# Shaping an antibody against CowN

The target was the N(2)-fixation sustaining protein CowN from Alphaproteobacteria.

Target sequence: MNDQTPDRYVTFMGIACDTNADRLCEMLAARMAGNDSRWVAYFEKKLAENAQMGHDRLRFIGAQVNALMSFFEEEDDEAALALLWHIEHHCL

Starting antibody Fv, numbered sequentially along each chain: VH: QVQLKESGPGLVAPSQSLSITCTVSGLSSKFVKDNWVRQPPGKGLEWLGMIIPEGVTSYNSTLKSRLSISKDNSKSQIFLKMNSLQTIDDARYYCVRQTYFKERRMYWGQGTLVTVSA VL: QAVVTQESALTTSPGETVTLTCRSSTGAIDIGHSINWVQEKPDHLFTGLIGATDKRVPGVPARFSGSLIGDKAALTITGAQTEDEAIYFCALEERVHLVFGGGTKLTVL

Predicted starting complex, target first:
């Protein structure tokens, strides 16, 4: 991590955060599938809005931390909550 | 039995630094945000900043240049340092632990009164 | 940066239902936001009542509830009691920051 090639290290760390964001969004989609929760319509709307603005998944997560936390807690998804904690405090 | 206890100097001379220690017992230290909050006499609450177990901090932007928050996980202690105190900094200072899960619960300390003597 | 606004004072009577509100200057508070409600009683005793907008902290009396009403967050006390006389703060969670409202002094007469 002490390589003095800043773009490569910034790009590597950004790739790790992007990979984590992709995983969290996959976990979100899995929990939404076949789910009657009030959160499904909410997240479908917010994902569409984020895509229409051209924002990436980290931007989506940053805007939706509280909603994601509430949803994953209601779904009792501890793995998603731990990943969300990591993204919030190390990528945002 | 959850307890947060602040320990501070009581009186601070103008232009000097404030140091307050918060000691936490009876709580898990995982997935928590430890906040410092103050309440000036007869006024509302002002958020000062926070620290997480991993050491990441965030500060109130208007006070950032004067604040430093740190911790010692082995002693379950969180520290607030504030520089260049003036009488406007008179307040009761609280540490507040907020859980990430479990209803995003806030646990409050009793607060410690700090007076900047003229 | 958000300014959070609450009623400065409200008066109610034992047995009445009273609702305190919390408004953000940045726009409507919706289910994507997170509001905490905190009670301050004499001798600087702060107690968290509601987290994540509508989640009652265990041990908090069932008469306290959190909700969204229109564009605001609300704390409702159904059947207020004399010991509910206190100052109530809402806190808006903006990522890692907390933004407190000015507090509502509730008088129960």

All structures and effects on binding described here were computed rather than measured.

## The heavy-chain loops

The first round made the heavy-chain edit F101I in CDR-H3, where the phenylalanine rested against target L81. Binding was predicted to be on par with the starting design, which stayed the baseline. Isoleucine kept the L81 contact and added target E73, suggesting that an aromatic ring was not essential here.

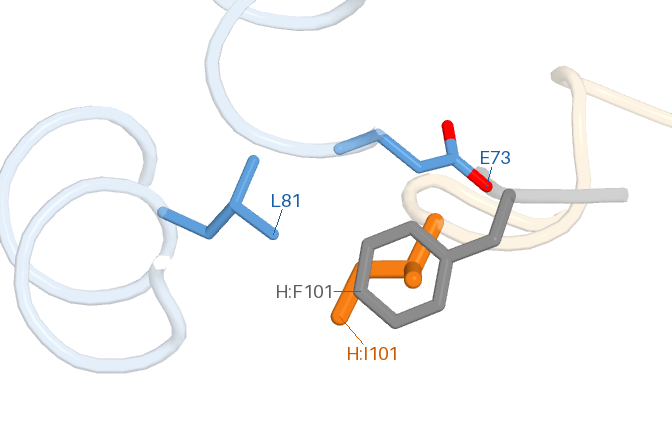
Heavy-chain F101I beside target E73 and L81, with the old side chain gray, the new one orange and target residues blue. In every panel, a dashed line is a polar contact in that particular model; the text counts only contacts that most of the models share.

The second round paired heavy-chain F31T and F101V. F31, in CDR-H1, had lain against target A82 and W85, and F101 against L81. The variant was expected to stick about as well as the baseline and was not kept. Threonine retained only W85, and valine just grazed E73 and L81. Heavy-chain Y100 lost its hydrogen bond to target E88 but reached L81, perhaps compensating for the smaller side chains.

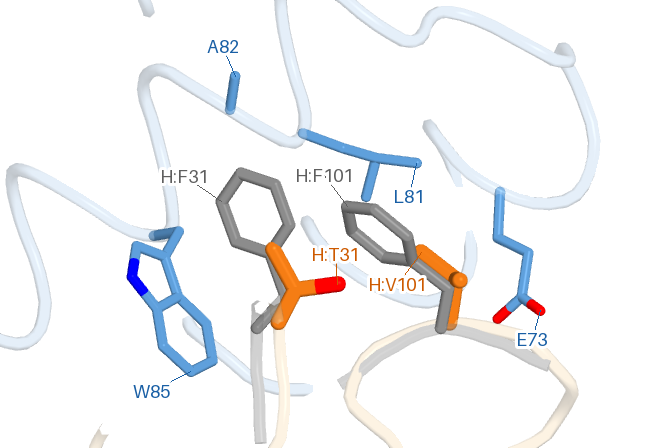
Heavy-chain F31T and F101V with target E73, L81, A82 and W85.

Next came heavy-chain M106I, at a CDR-H3 position with no lasting target contact. This binder was predicted to grip better and became the baseline. Isoleucine made no contact either, but heavy-chain K30 gained a salt bridge to target E78, and F31 spread onto E78 and L81. Heavy-chain Y100 and K102 each gave up a hydrogen bond, and Y100 left target L84. The stiffer, branched side chain may have acted indirectly, by changing how the loops sat.

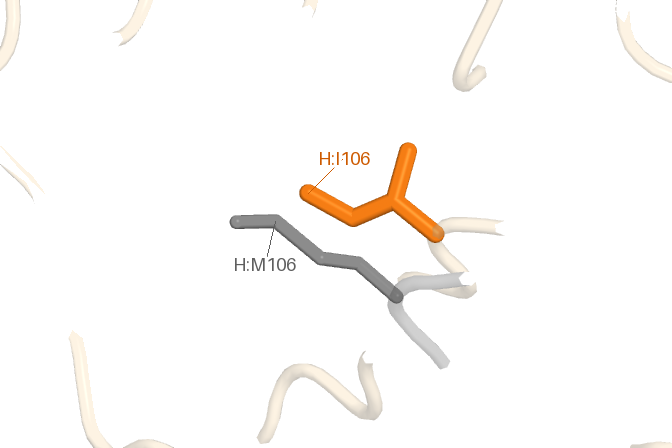
Heavy-chain M106I, with no target residue near enough to draw.

The fourth round combined heavy-chain E54F and Y100H. E54, in CDR-H2, had hydrogen-bonded to target W85, while Y100 lay against M69 and W85. The computed effect was unfavorable, and the pair was dropped. Phenylalanine traded the hydrogen bond for packing on target H89 and H90, and histidine kept the tyrosine's partners. The recently gained contacts of heavy-chain K30 and F31 disappeared, a possible cost that could not be pinned on either edit.

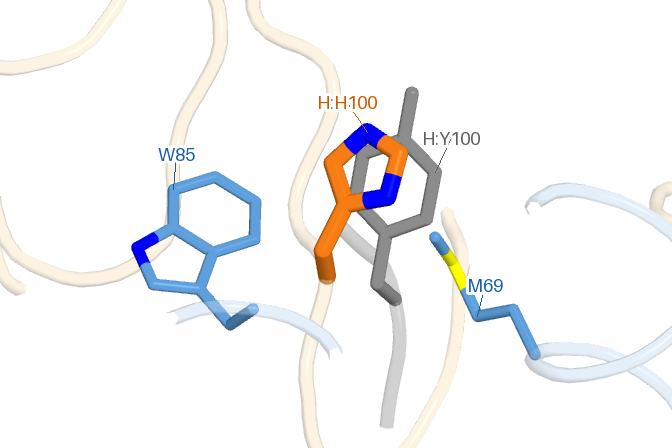
Heavy-chain Y100H with target M69 and W85.

## The light-chain edge and the central patch

The fifth round introduced light-chain G32Y and K55R. G32, in CDR-L1, had formed a backbone-to-backbone hydrogen bond with target A67, and K55, in CDR-L2, a salt bridge with E74. The variant was predicted to bind far less avidly and was discarded. Tyrosine lost the backbone bond and settled against target W39, Y42 and A67, while light-chain I31 lost W39. Arginine switched to target E73. The large ring may have displaced its neighbor, though the shifted salt bridge could also have mattered.

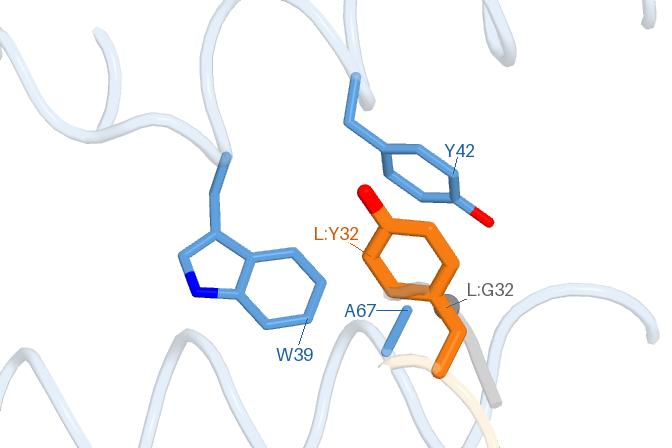
Light-chain G32Y with target W39, Y42 and A67.

Heavy-chain D34M and Y100F followed. D34 had no stable target contact, and Y100 covered target M69 and W85. In the prediction, the pair underperformed the baseline and was set aside. Methionine stayed off the target and phenylalanine kept both partners, but heavy-chain K30 and F31 again let go of target E78. Losing either the hydroxyl or the aspartate might have shifted the loops.

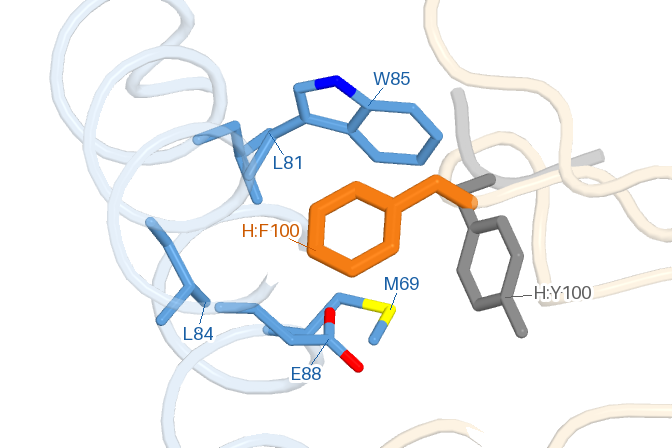
Heavy-chain Y100F with target M69, L81, L84, W85 and E88, the old binder overlaid on the new pose.

The seventh round changed that same tyrosine over target M69 and W85 on its own, with heavy-chain Y100W. Modelled binding was looser, so tyrosine stayed. Tryptophan reached target V65 and L84 as well, yet heavy-chain K30 lost E78, and F31 lost E78 and L81. Broader hydrophobic contact in one place apparently came at the expense of fit in another.

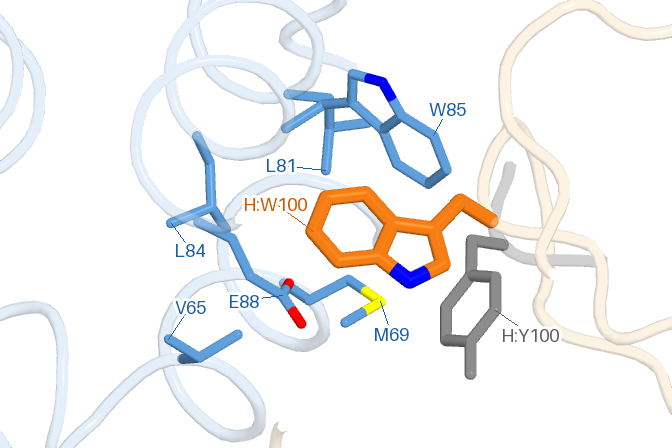
Heavy-chain Y100W with target V65, M69, L81, L84, W85 and E88.

The eighth round tried light-chain G32A, at the glycine whose backbone bonded to target A67. The binder was expected to hold on as well as the baseline, which remained in place. Alanine only brushed target Y42, Q64, N66 and A67, so the backbone bond seemed dispensable, at least with a small replacement.

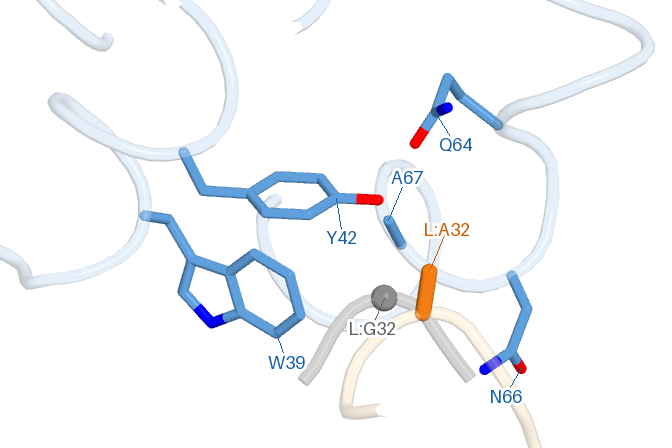
Light-chain G32A with target W39, Y42, Q64, N66 and A67.

The ninth round joined heavy-chain F101Y with light-chain D30S. F101 now lay against target E73, E78 and L81, while D30 skimmed Y42 and K46. The predicted grip was about the same, and neither edit was retained. Tyrosine left E73 but hydrogen-bonded to target D76, and serine grazed only Y42. The new bond may have merely replaced one the hydroxyl could make with water.

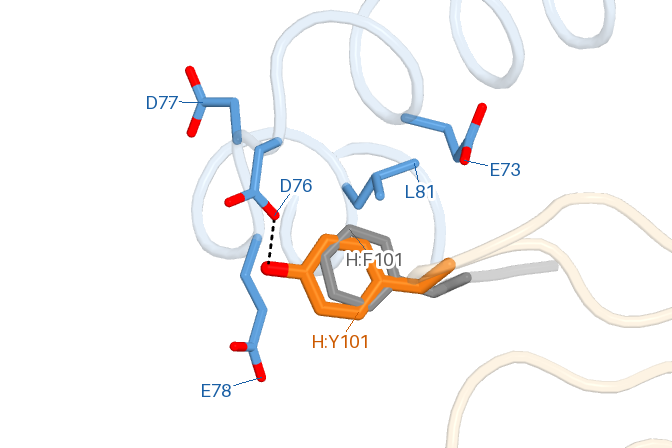
Heavy-chain F101Y with target E73, D76, D77, E78 and L81.

The tenth round made heavy-chain K33Y and light-chain R95E. K33 had leaned on target W85 and formed a salt bridge with E88, and R95, in CDR-L3, had touched V65, E88 and L92. The computed effect was unfavorable, and both were dropped. Tyrosine packed on W85 and H89 and hydrogen-bonded to E88 and H89, but the glutamate had no lasting contact. Removing two positive charges and adding a negative one near target E88 was a plausible cause.

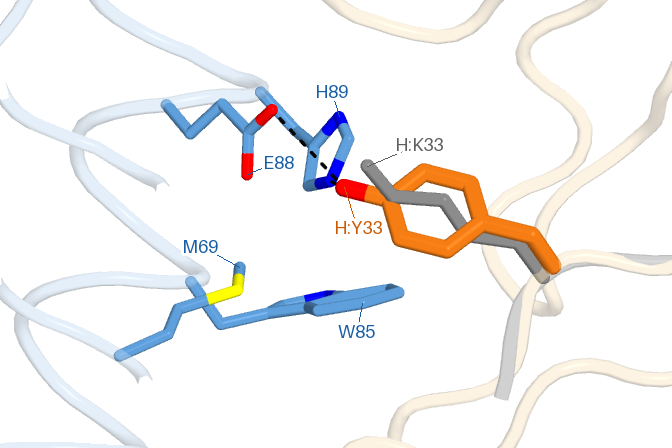
Heavy-chain K33Y with target M69, W85, E88 and H89.

Light-chain I31L and G32Y came next. I31 had nestled against target W39 and Y42, beside the glycine's backbone bond to A67. This binder was predicted to bind less avidly and was not kept. Leucine scarcely reached target R38 and W39, while tyrosine took over W39 and Y42. Both variants carrying G32Y thus weakened position 31's hold, hinting at competition for one aromatic surface, although G32Y was never tested alone.

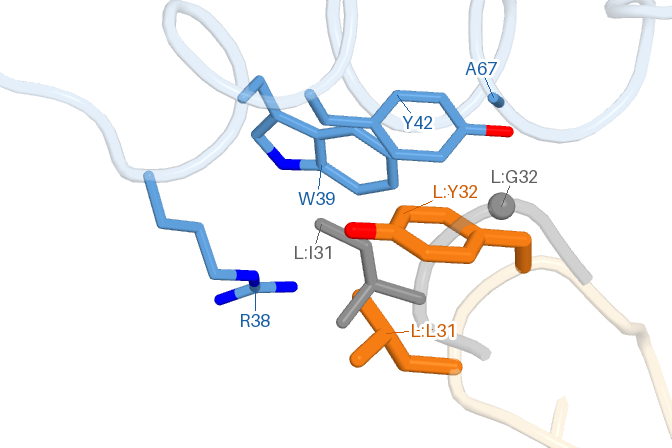
Light-chain I31L and G32Y with target R38, W39, Y42 and A67.

The twelfth round paired heavy-chain I52L and Y100F. I52, in CDR-H2, had spanned target W85 and H89, and Y100 had covered M69 and W85. The variant fell short of the baseline in the prediction and was discarded. Phenylalanine kept its partners, but leucine held only H89, and heavy-chain K30 and F31 lost target E78. Isoleucine's branching may have suited W85 better, though the two edits could not be separated.

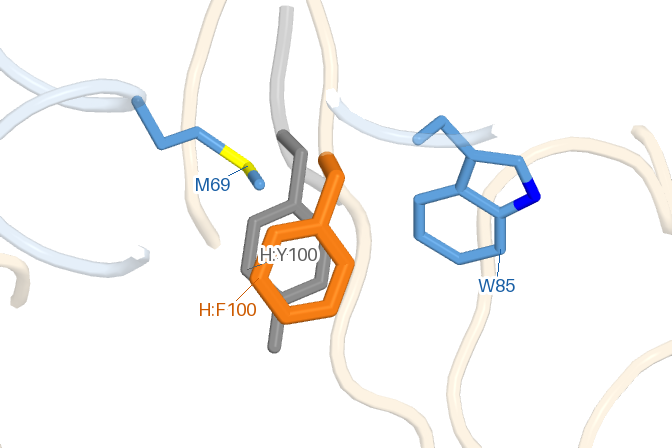
Heavy-chain Y100F with target M69 and W85.

The thirteenth round combined heavy-chain Y100G, removing the ring from target M69 and W85, with light-chain G32Q, at the backbone bond to A67. Predicted binding was on par with the baseline, which was retained. Glycine made no lasting contact, but heavy-chain F101 moved onto M69 and W85, and glutamine hydrogen-bonded to target Y42 and Q64. These gains may have offset the losses, which again included the E78 contacts of heavy-chain K30 and F31. Unlike another ring, glycine perhaps left room for its neighbor to fill in.

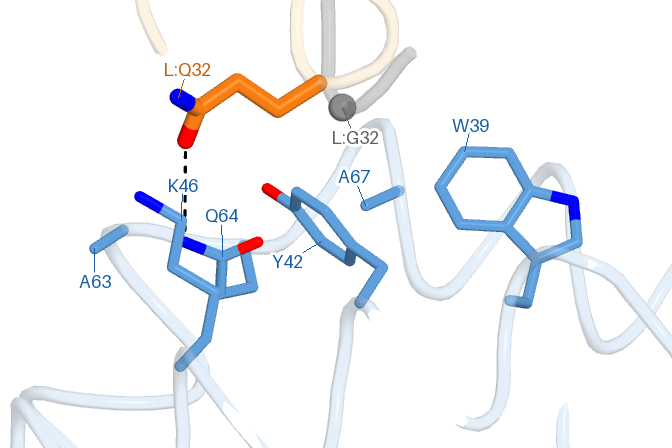
Light-chain G32Q with target W39, Y42, K46, A63, Q64 and A67.

## The target's acidic surface and its surroundings

The fourteenth round made heavy-chain Q98I and E103P, both in CDR-H3. Q98 had no steady hold on the target, and E103 just grazed target E73. The binder was expected to stick better, and both edits entered the baseline. Isoleucine stayed off the target and proline still only grazed E73, but heavy-chain F101 reached target D77 and light-chain D54 formed a salt bridge with R38. Proline may have stiffened the loop while removing a negative charge near E73, though Q98I could equally have contributed.

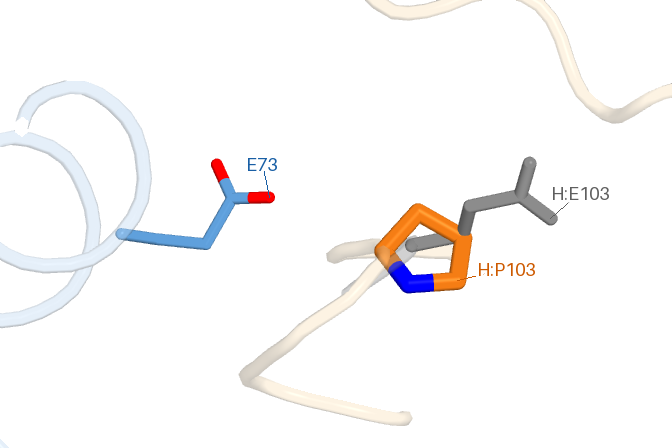
Heavy-chain E103P with target E73.

Heavy-chain K33R and light-chain V57L followed. K33 had rested on target W85 and paired with E88, while V57 had no stable contact. The predicted grip improved, and this variant became the baseline. Arginine kept both interactions and added a hydrogen bond to target H89, while leucine stayed clear of the target. Heavy-chain R104 gained a salt bridge to target E73, and E54 lost its bond to W85. Arginine's broad charged tip plausibly let it serve more partners, but its effect was not isolated.

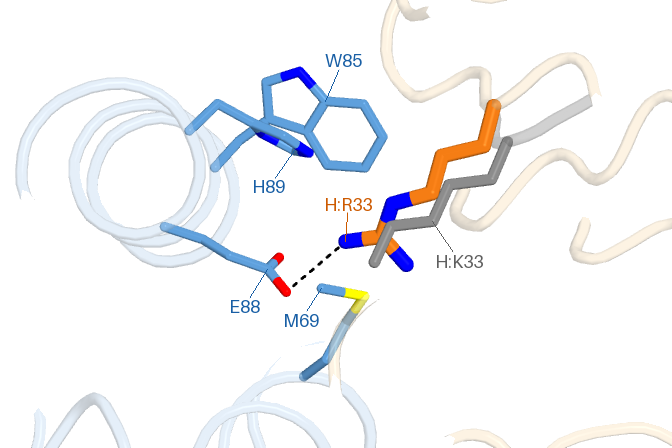
Heavy-chain K33R with target M69, W85, E88 and H89.

The sixteenth round made heavy-chain K30T, replacing the lysine paired with target E78. The computed effect was neutral, and lysine stayed. Threonine made no lasting contact, so the salt bridge apparently contributed little. Its disappearance in earlier rounds had probably signalled a shifted pose more than a costly loss in itself.

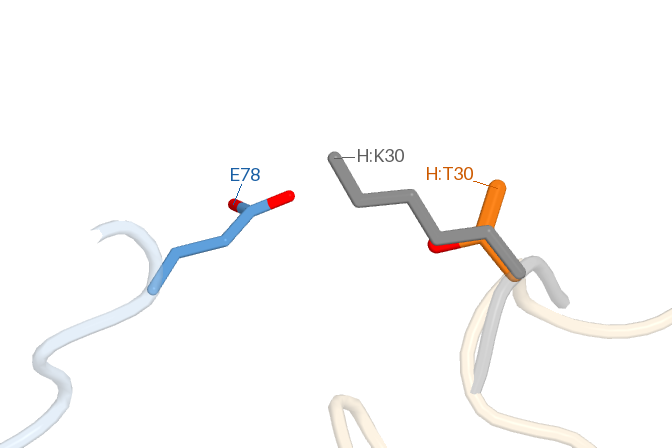
Heavy-chain K30T with target E78.

The seventeenth round removed that E78 salt bridge with heavy-chain K30T again and added light-chain D54E. D54 had paired with target R38 while sitting near the like-charged E74. The variant was predicted to bind just as before and was not carried forward. Threonine again lacked contacts, and glutamate kept R38 without crowding E74. Light-chain K55 and R95 gained salt bridges to target E73 and E88. Water may have screened these charges enough to blunt the tidier pairing.

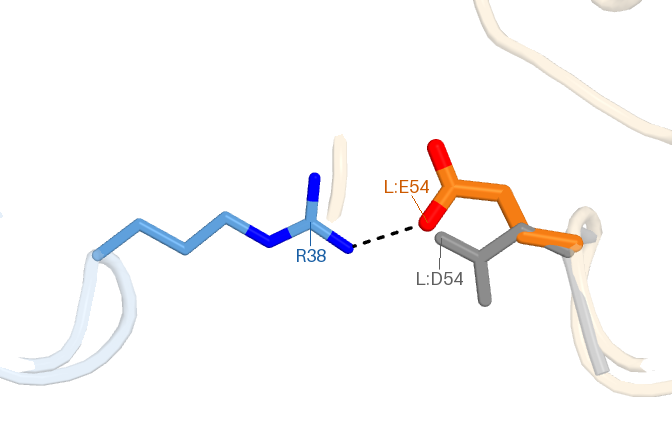
Light-chain D54E with target R38.

The eighteenth round enlarged two heavy-chain residues with F31W and V56L. F31 had spanned target E78, L81, A82 and W85, and V56 had touched H89. The pair underperformed the baseline in the prediction and was dropped. Tryptophan lost E78, leucine kept H89, and heavy-chain R33 lost both its packing on W85 and its bond to H89. Extra bulk from either edit may have pushed the arginine aside.

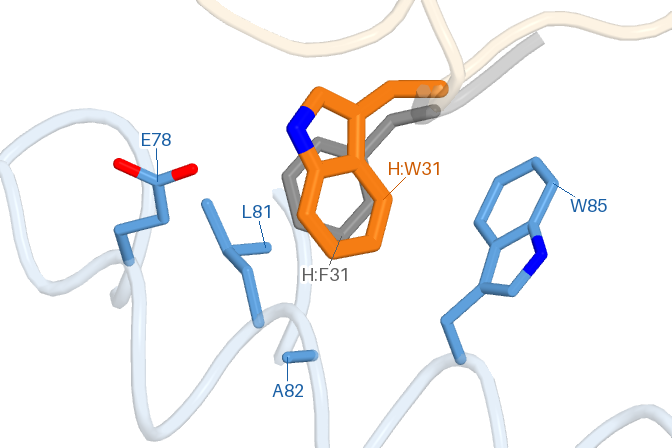
Heavy-chain F31W with target E78, L81, A82 and W85.

## The whole interface

The best design came from the fifteenth round and carried heavy-chain K33R, Q98I, E103P and M106I, plus light-chain V57L. It was predicted to bind far better than the starting antibody, with a confidently modelled interface.

Final sequence: VH: QVQLKESGPGLVAPSQSLSITCTVSGLSSKFVRDNWVRQPPGKGLEWLGMIIPEGVTSYNSTLKSRLSISKDNSKSQIFLKMNSLQTIDDARYYCVRITYFKPRRIYWGQGTLVTVSA VL: QAVVTQESALTTSPGETVTLTCRSSTGAIDIGHSINWVQEKPDHLFTGLIGATDKRLPGVPARFSGSLIGDKAALTITGAQTEDEAIYFCALEERVHLVFGGGTKLTVL

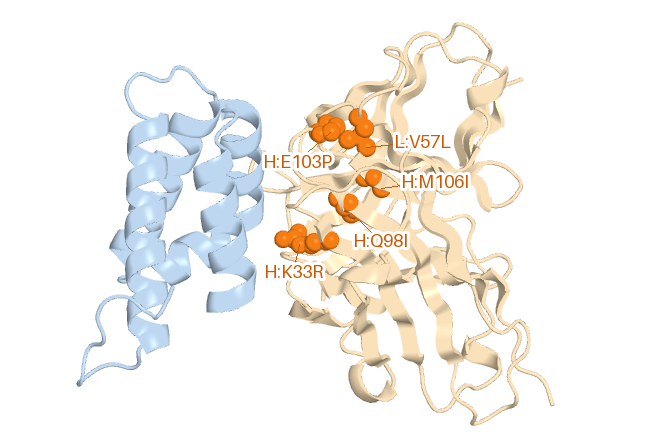
The final complex, with the target pale blue, the binder pale orange and side chains that differ from the start as orange spheres.

The predictions favored a snug, largely hydrophobic cover over target M69, L81, A82, W85 and H89, supplied by heavy-chain F31, I52, V56 and Y100. Heavy-chain position 101 accepted several hydrophobic or aromatic side chains near L81. Positive charge suited the target's acidic residues, with heavy-chain R33 at E88, heavy-chain R104 at E73 and light-chain K55 at E74, although the salt bridge to E78 was dispensable. On the light chain, I31 fitted target W39 and Y42, S34 and E93 met N66, and either acidic residue at position 54 paired with R38.

The predictions disfavored tryptophan at heavy-chain position 100, and every variant with another ring in place of that tyrosine fared worse. So did those with tyrosine at light-chain position 32, added bulk at heavy-chain positions 31 and 56 together, or both positive charges near target E88 removed. More contacts alone did not ensure better predicted binding. Four of the five retained edits had little or no target contact, which suggested that supporting the loops deserved as much attention as the residues touching CowN.